# Substitutions in an antibody Fv modelled against P8A3.02c

The target was the Fe2OG dioxygenase domain of uncharacterized protein P8A3.02c from Schizosaccharomyces pombe.

Target sequence: DAEAIIMQVYNPGDGIIPHKDLEMFGDGVAIFSFLSNTTMIFTHPELKLKSKIRLEKGSLLLMSGTARYDWFHEIPFRAGDWVMNDGEEKWVSRSQRLSVTMRRII

Starting Fv, numbered sequentially along each chain: VH: EVQLVQSGAEVKKPGESLKISCKGSGYVFAFNSIGWVRQMPGKGLEWMGIIYPRNSDTRYSPSFQGQVTISADKSISTAYLQWSSLKASDTAMYYCARYANNGGGYLLPTYWGQGTLVTVSS VL: QSVLTQPPSVSGAPGQRVTISCTGSSSNIGAGNYVHWYQQLPGTAPKLLIYGNDGRYSGVPDRFSGSKSGTSASLAITGLQSEDEADYYCQSYDSSLKTVVFGGGTKLTVL

All structures and outcomes here were computed by prediction, and none was measured in an assay.

1. The mutant combining heavy-chain Arg98→Gly and light-chain Tyr57→Gln was predicted to be strongly affinity-reducing relative to the starting Fv, which remained the parent sequence. Arg98, in CDR-H3, had formed a salt bridge with target Asp14, and Tyr57, in CDR-L2, had rested against target Phe77. A charge and an aromatic ring disappeared together, and the mutant could not be placed reliably on the target.

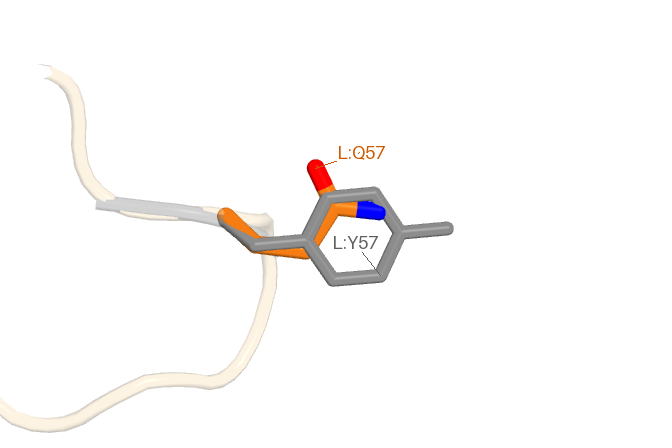
Light-chain Tyr57→Gln is shown with the old binder overlaid on the new pose, the old side chain gray and the new orange, with no target residue (otherwise blue) near enough to draw. These views use one predicted model apiece and draw its polar contacts as dashes; the text follows the consensus of the predictions, so the two can differ.

2. When heavy-chain Asn102→Gln and light-chain Tyr34→Phe were introduced into the parent sequence, predicted binding was essentially unchanged. The longer Gln102 settled against target Ile6, which asparagine had only grazed. In CDR-L1, Phe34 lost tyrosine's hydrogen bond to the target Pro18 backbone but lay against both Ile17 and Pro18. Neither substitution was kept.

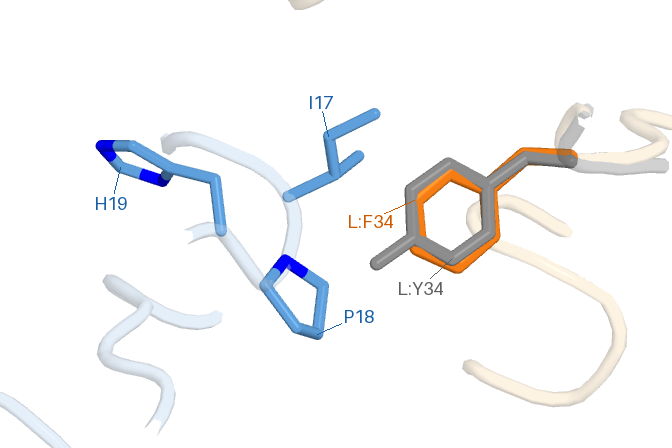
Light-chain Tyr34→Phe is shown beside target Ile17, Pro18 and His19.

3. Judged against the parent sequence, the mutant with light-chain Tyr57→Val and Ser58→Phe had a looser predicted hold and was discarded. Valine scarcely reached target Phe77, where tyrosine had packed. Phe58 lost serine's hydrogen bond to the target Ala79 backbone but contacted target Arg78, Ala79 and Trp91. Reduced packing around Phe77 was a plausible cause, although the substitutions were not separated.

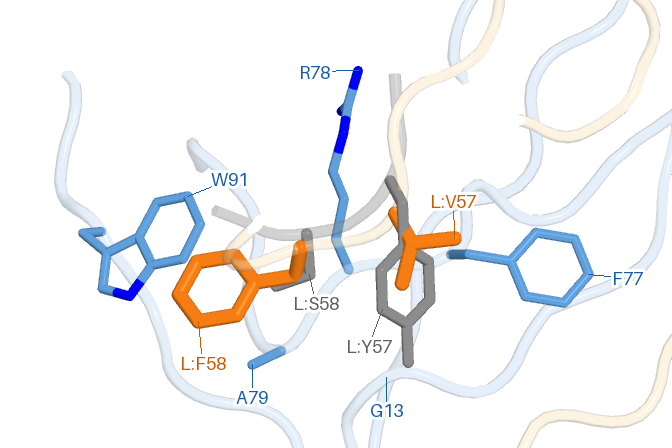
Light-chain Tyr57→Val and Ser58→Phe appear with target Gly13, Phe77, Arg78, Ala79 and Trp91.

4. Carrying light-chain Lys98→Asn, the modelled complex appeared as stable as that of the parent sequence, which was retained. Neither residue at this CDR-L3 position touched the target consistently, which probably made the charge dispensable.

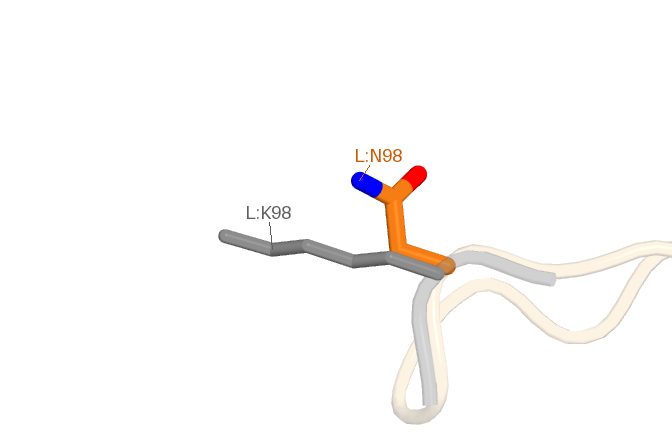
Light-chain Lys98→Asn is shown with no target residue close enough to draw.

5. The heavy-chain Gly103→Tyr mutant was classified by prediction as affinity-neutral and was not kept. Glycine had made no lasting contact, whereas tyrosine lay against target Ile6, Gln8 and Arg103 and hydrogen-bonded to that arginine. Meanwhile, light-chain Ser58 lost contacts with target Arg78 and Ala79, so gains in CDR-H3 may have been offset elsewhere.

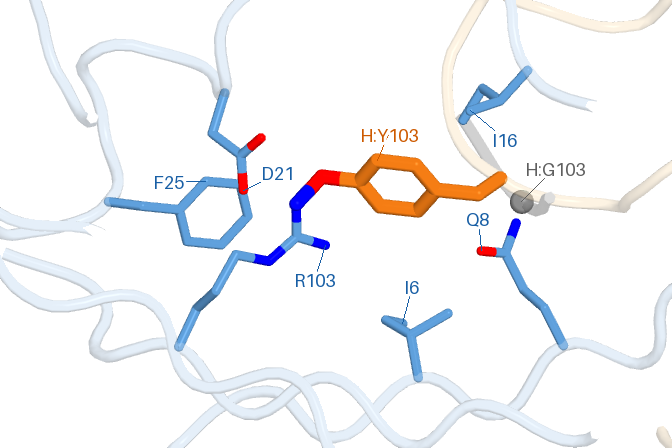
Heavy-chain Gly103→Tyr appears among target residues including Ile6, Gln8 and Arg103.

6. Introducing light-chain Tyr51→Leu left predicted binding about the same, and the parent sequence stood. This framework tyrosine had touched target Ile17 and Phe77 and hydrogen-bonded to the Phe77 backbone. Leucine kept only the packing against Phe77, suggesting that a hydrophobic side chain could suffice here.

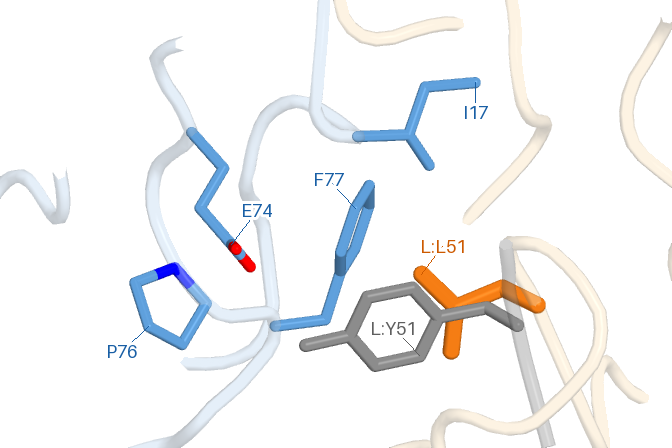
Light-chain Tyr51→Leu is shown with target Ile17, Glu74, Pro76 and Phe77.

7. Compared with the parent sequence, the heavy-chain Arg98→Tyr mutant was predicted to hold the target more loosely and was dropped. Tyrosine hydrogen-bonded to target Asn11 and Asp14 but, being neutral, could not reproduce the salt bridge to Asp14. In this pose, the target carboxylate seemed to prefer a positive partner.

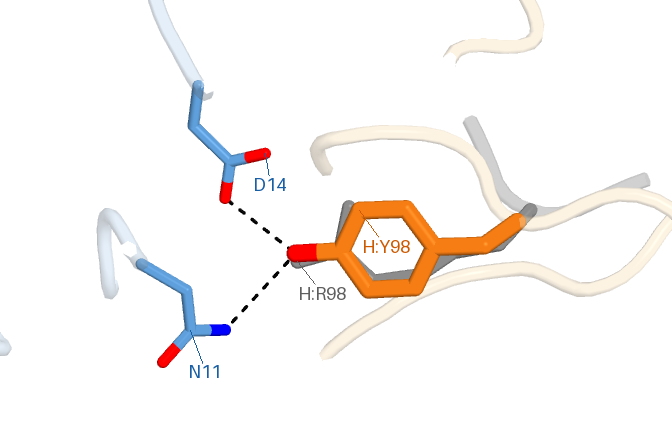
Heavy-chain Arg98→Tyr is shown beside target Asn11 and Asp14.

8. With heavy-chain Leu108→Val, the complex matched that of the parent sequence in predicted stability. Both side chains reached target Phe77 from CDR-H3, so the smaller one apparently supplied enough nonpolar surface. Leucine was retained.

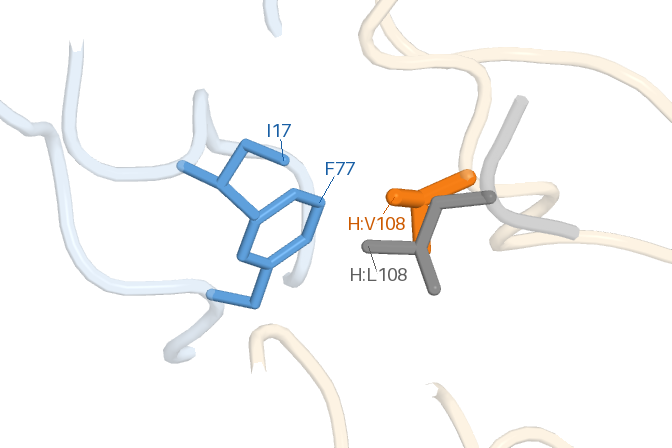
Heavy-chain Leu108→Val appears with target Ile17 and Phe77.

9. The mutant with light-chain Asn33→Tyr and Tyr34→Phe was computed to be affinity-reducing and was set aside. Phe34 again exchanged a hydrogen bond for packing at target Pro18, a change tolerated in mutant 2. Suspicion therefore fell on Tyr33, but position 33 made no stable target contact before or after, leaving the loss unexplained.

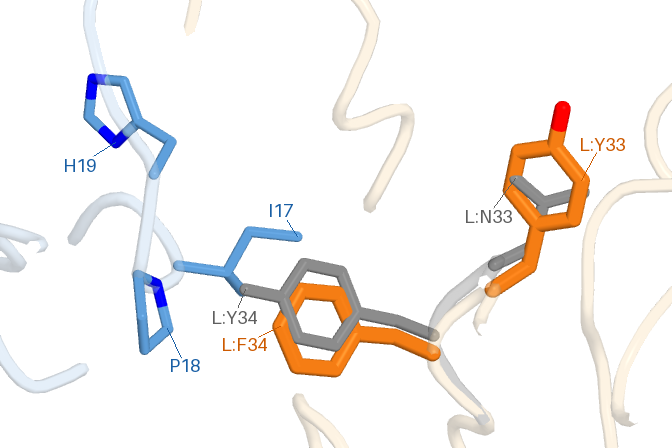
Light-chain Asn33→Tyr and Tyr34→Phe are shown with target Ile17, Pro18 and His19.

10. When heavy-chain Tyr111→Glu and light-chain Tyr51→Ile entered the parent sequence, predicted binding weakened, and neither was kept. Tyr111 had hydrogen-bonded to the target Pro12 backbone, whereas glutamate brought a negative charge near target Asp14. Ile51 still touched target Ile17 and Phe77 but lost the hydrogen bond to the latter. Since leucine had been tolerated there, Glu111 was the likelier cause, perhaps through repulsion.

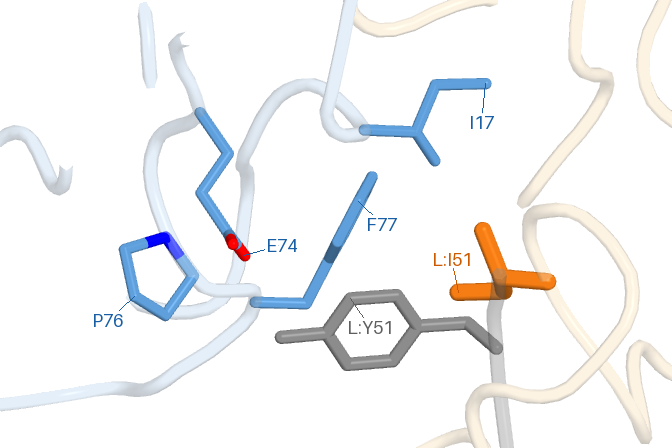
Light-chain Tyr51→Ile appears with target Ile17, Glu74, Pro76 and Phe77.

11. Judged against the parent sequence, the mutant with light-chain His36→Leu and Tyr51→Phe had a far looser predicted hold and was rejected. His36 had only brushed target Ile17, and Phe51 lacked the hydroxyl that had bonded to the target Phe77 backbone. No dependable pose emerged, and the former contacts did not explain so large a loss.

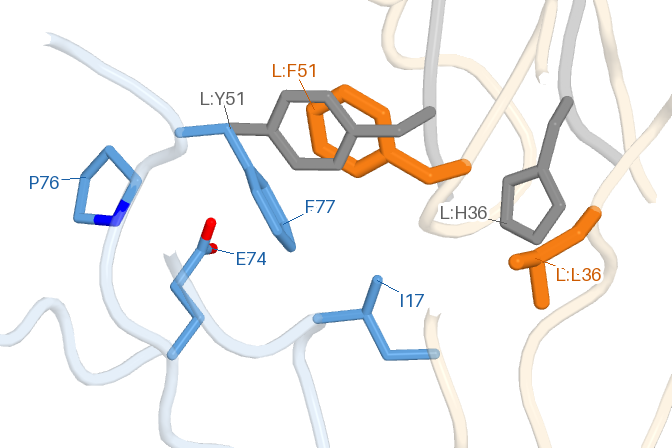
Light-chain His36→Leu and Tyr51→Phe are shown with target Ile17, Glu74, Pro76 and Phe77.

12. Carrying light-chain Tyr34→Phe alone, the modelled complex appeared as stable as that of the parent sequence, which stayed in place. The ring still met target Ile17, and packing against target Pro18 replaced the hydrogen bond. The hydroxyl thus seemed dispensable, further implicating light-chain Asn33→Tyr in mutant 9.

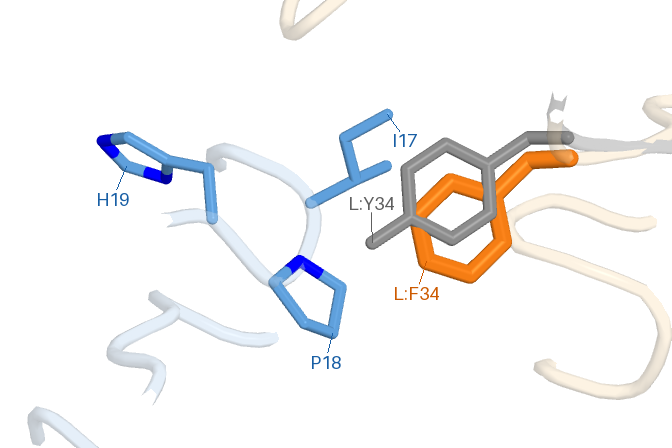
Light-chain Tyr34→Phe appears beside target Ile17, Pro18 and His19.

13. The mutant combining heavy-chain Ala100→Tyr and light-chain Ser58→Phe was predicted to be affinity-enhancing and became the parent sequence. The pose shifted: Tyr100 met target Gln8 and Ile16, whereas alanine had touched target Phe77. Phe58 gave up hydrogen bonds to the target backbone and lay against Gly13, Arg78 and Ala79. Heavy-chain Phe31 and Asn32 gained hydrogen bonds to target Gln8, while heavy-chain Arg98 lost its salt bridge. Neither substitution could be credited alone.

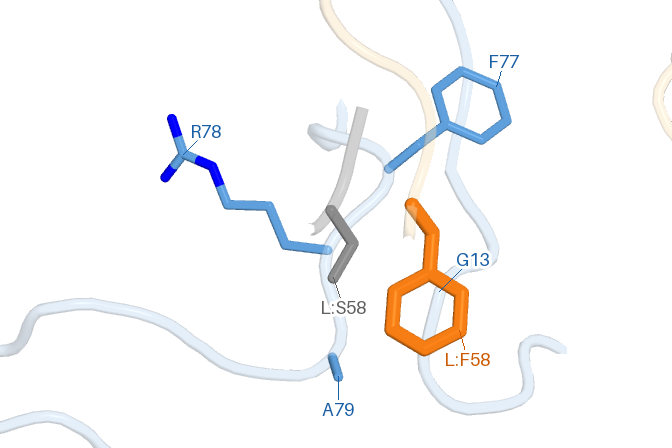
Light-chain Ser58→Phe is shown with target Gly13, Phe77, Arg78 and Ala79.

14. When heavy-chain Tyr100→His and light-chain Tyr51→Met were introduced into this parent sequence, predicted binding was essentially unchanged. Histidine kept the contact with target Gln8, traded Ile16 for Tyr10 and Asp14, and hydrogen-bonded to the target Val9 backbone. Met51 preserved packing against target Ile17 and Phe77 without tyrosine's hydrogen bond. Neither was carried forward.

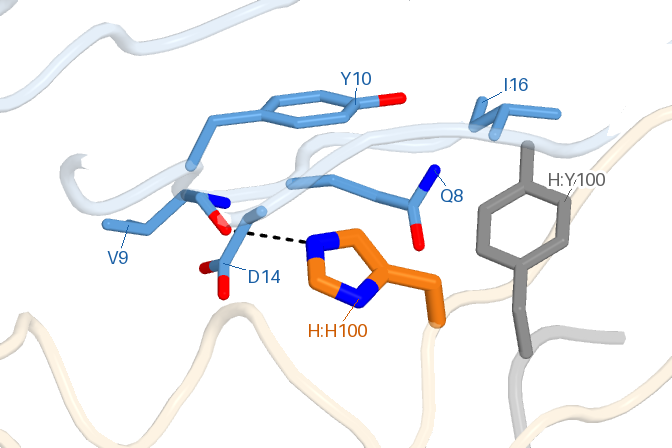
Heavy-chain Tyr100→His appears with target Gln8, Val9, Tyr10, Asp14 and Ile16.

15. Judged against the parent sequence, the heavy-chain Gly104→Asp mutant had a slightly firmer predicted hold and replaced it. Both residues merely grazed target Leu22, and heavy-chain Asn102 lost a hydrogen bond to target His19. These contacts did not account for the small gain.

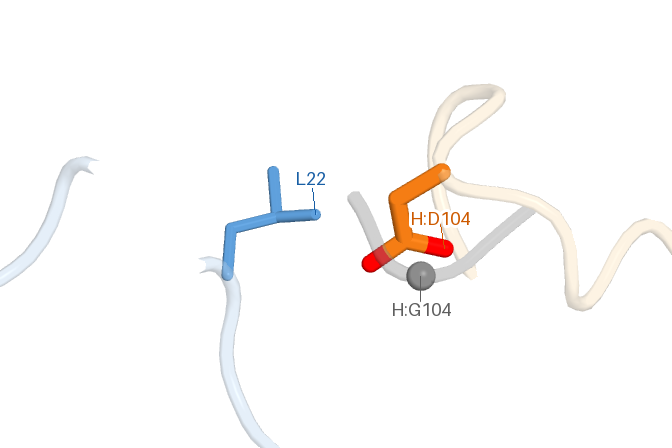
Heavy-chain Gly104→Asp is shown beside target Leu22.

16. Carrying heavy-chain Tyr100→Ala, the modelled complex appeared slightly more stable than that of the parent sequence, and this reversion was kept. Tyrosine had contacted target Gln8, Tyr10 and Ile16, whereas alanine returned to target Phe77 as the pose shifted again. Heavy-chain Arg98 regained its salt bridge with target Asp14, which may have outweighed the lost packing. The tyrosine was evidently unnecessary in this background.

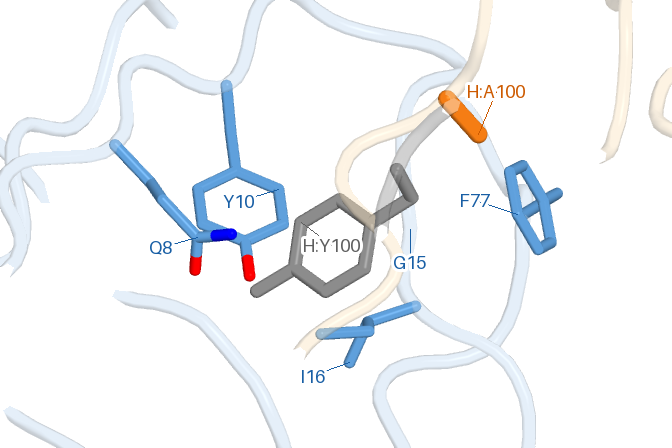
Heavy-chain Tyr100→Ala appears with target Gln8, Tyr10, Gly15, Ile16 and Phe77.

Mutant 16 ranked highest, with predicted binding far better than that of the starting Fv, although its interface was modelled with only moderate confidence. It differed from the start by light-chain Ser58→Phe and heavy-chain Gly104→Asp.

Final sequence: VH: EVQLVQSGAEVKKPGESLKISCKGSGYVFAFNSIGWVRQMPGKGLEWMGIIYPRNSDTRYSPSFQGQVTISADKSISTAYLQWSSLKASDTAMYYCARYANNGDGYLLPTYWGQGTLVTVSS VL: QSVLTQPPSVSGAPGQRVTISCTGSSSNIGAGNYVHWYQQLPGTAPKLLIYGNDGRYFGVPDRFSGSKSGTSASLAITGLQSEDEADYYCQSYDSSLKTVVFGGGTKLTVL

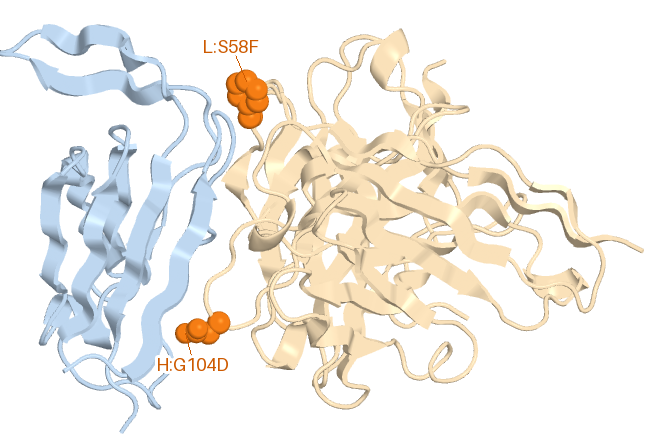
The whole final complex shows the target in pale blue, the binder in pale orange and the side chains that differ from the start as orange spheres.

Overall, the predictions favored nonpolar side chains around target Phe77, supplied by heavy-chain Ala100 and Leu108 (or valine) and light-chain Tyr51 (or leucine) and Tyr57. Aromatic rings at heavy-chain 106 and light-chain 34 covered target Ile17, and heavy-chain Val28, Phe31 and Asn101 lined the target strand from Met7 to Tyr10. The best designs also placed light-chain Phe58 against target Gly13, Arg78 and Ala79, although that substitution was never tested alone.

Among charged residues, the predictions favored heavy-chain Arg98 opposite target Asp14 and, slightly, heavy-chain Asp104, which in the final model formed a salt bridge with target Arg103 despite lying near target Asp21. They disfavored neutral replacements for heavy-chain Arg98. On the less certain evidence of paired substitutions, they also argued against losing the light-chain Tyr57 ring, placing an acid at heavy-chain 111, introducing tyrosine at light-chain 33, and combining light-chain Leu36 with Phe51.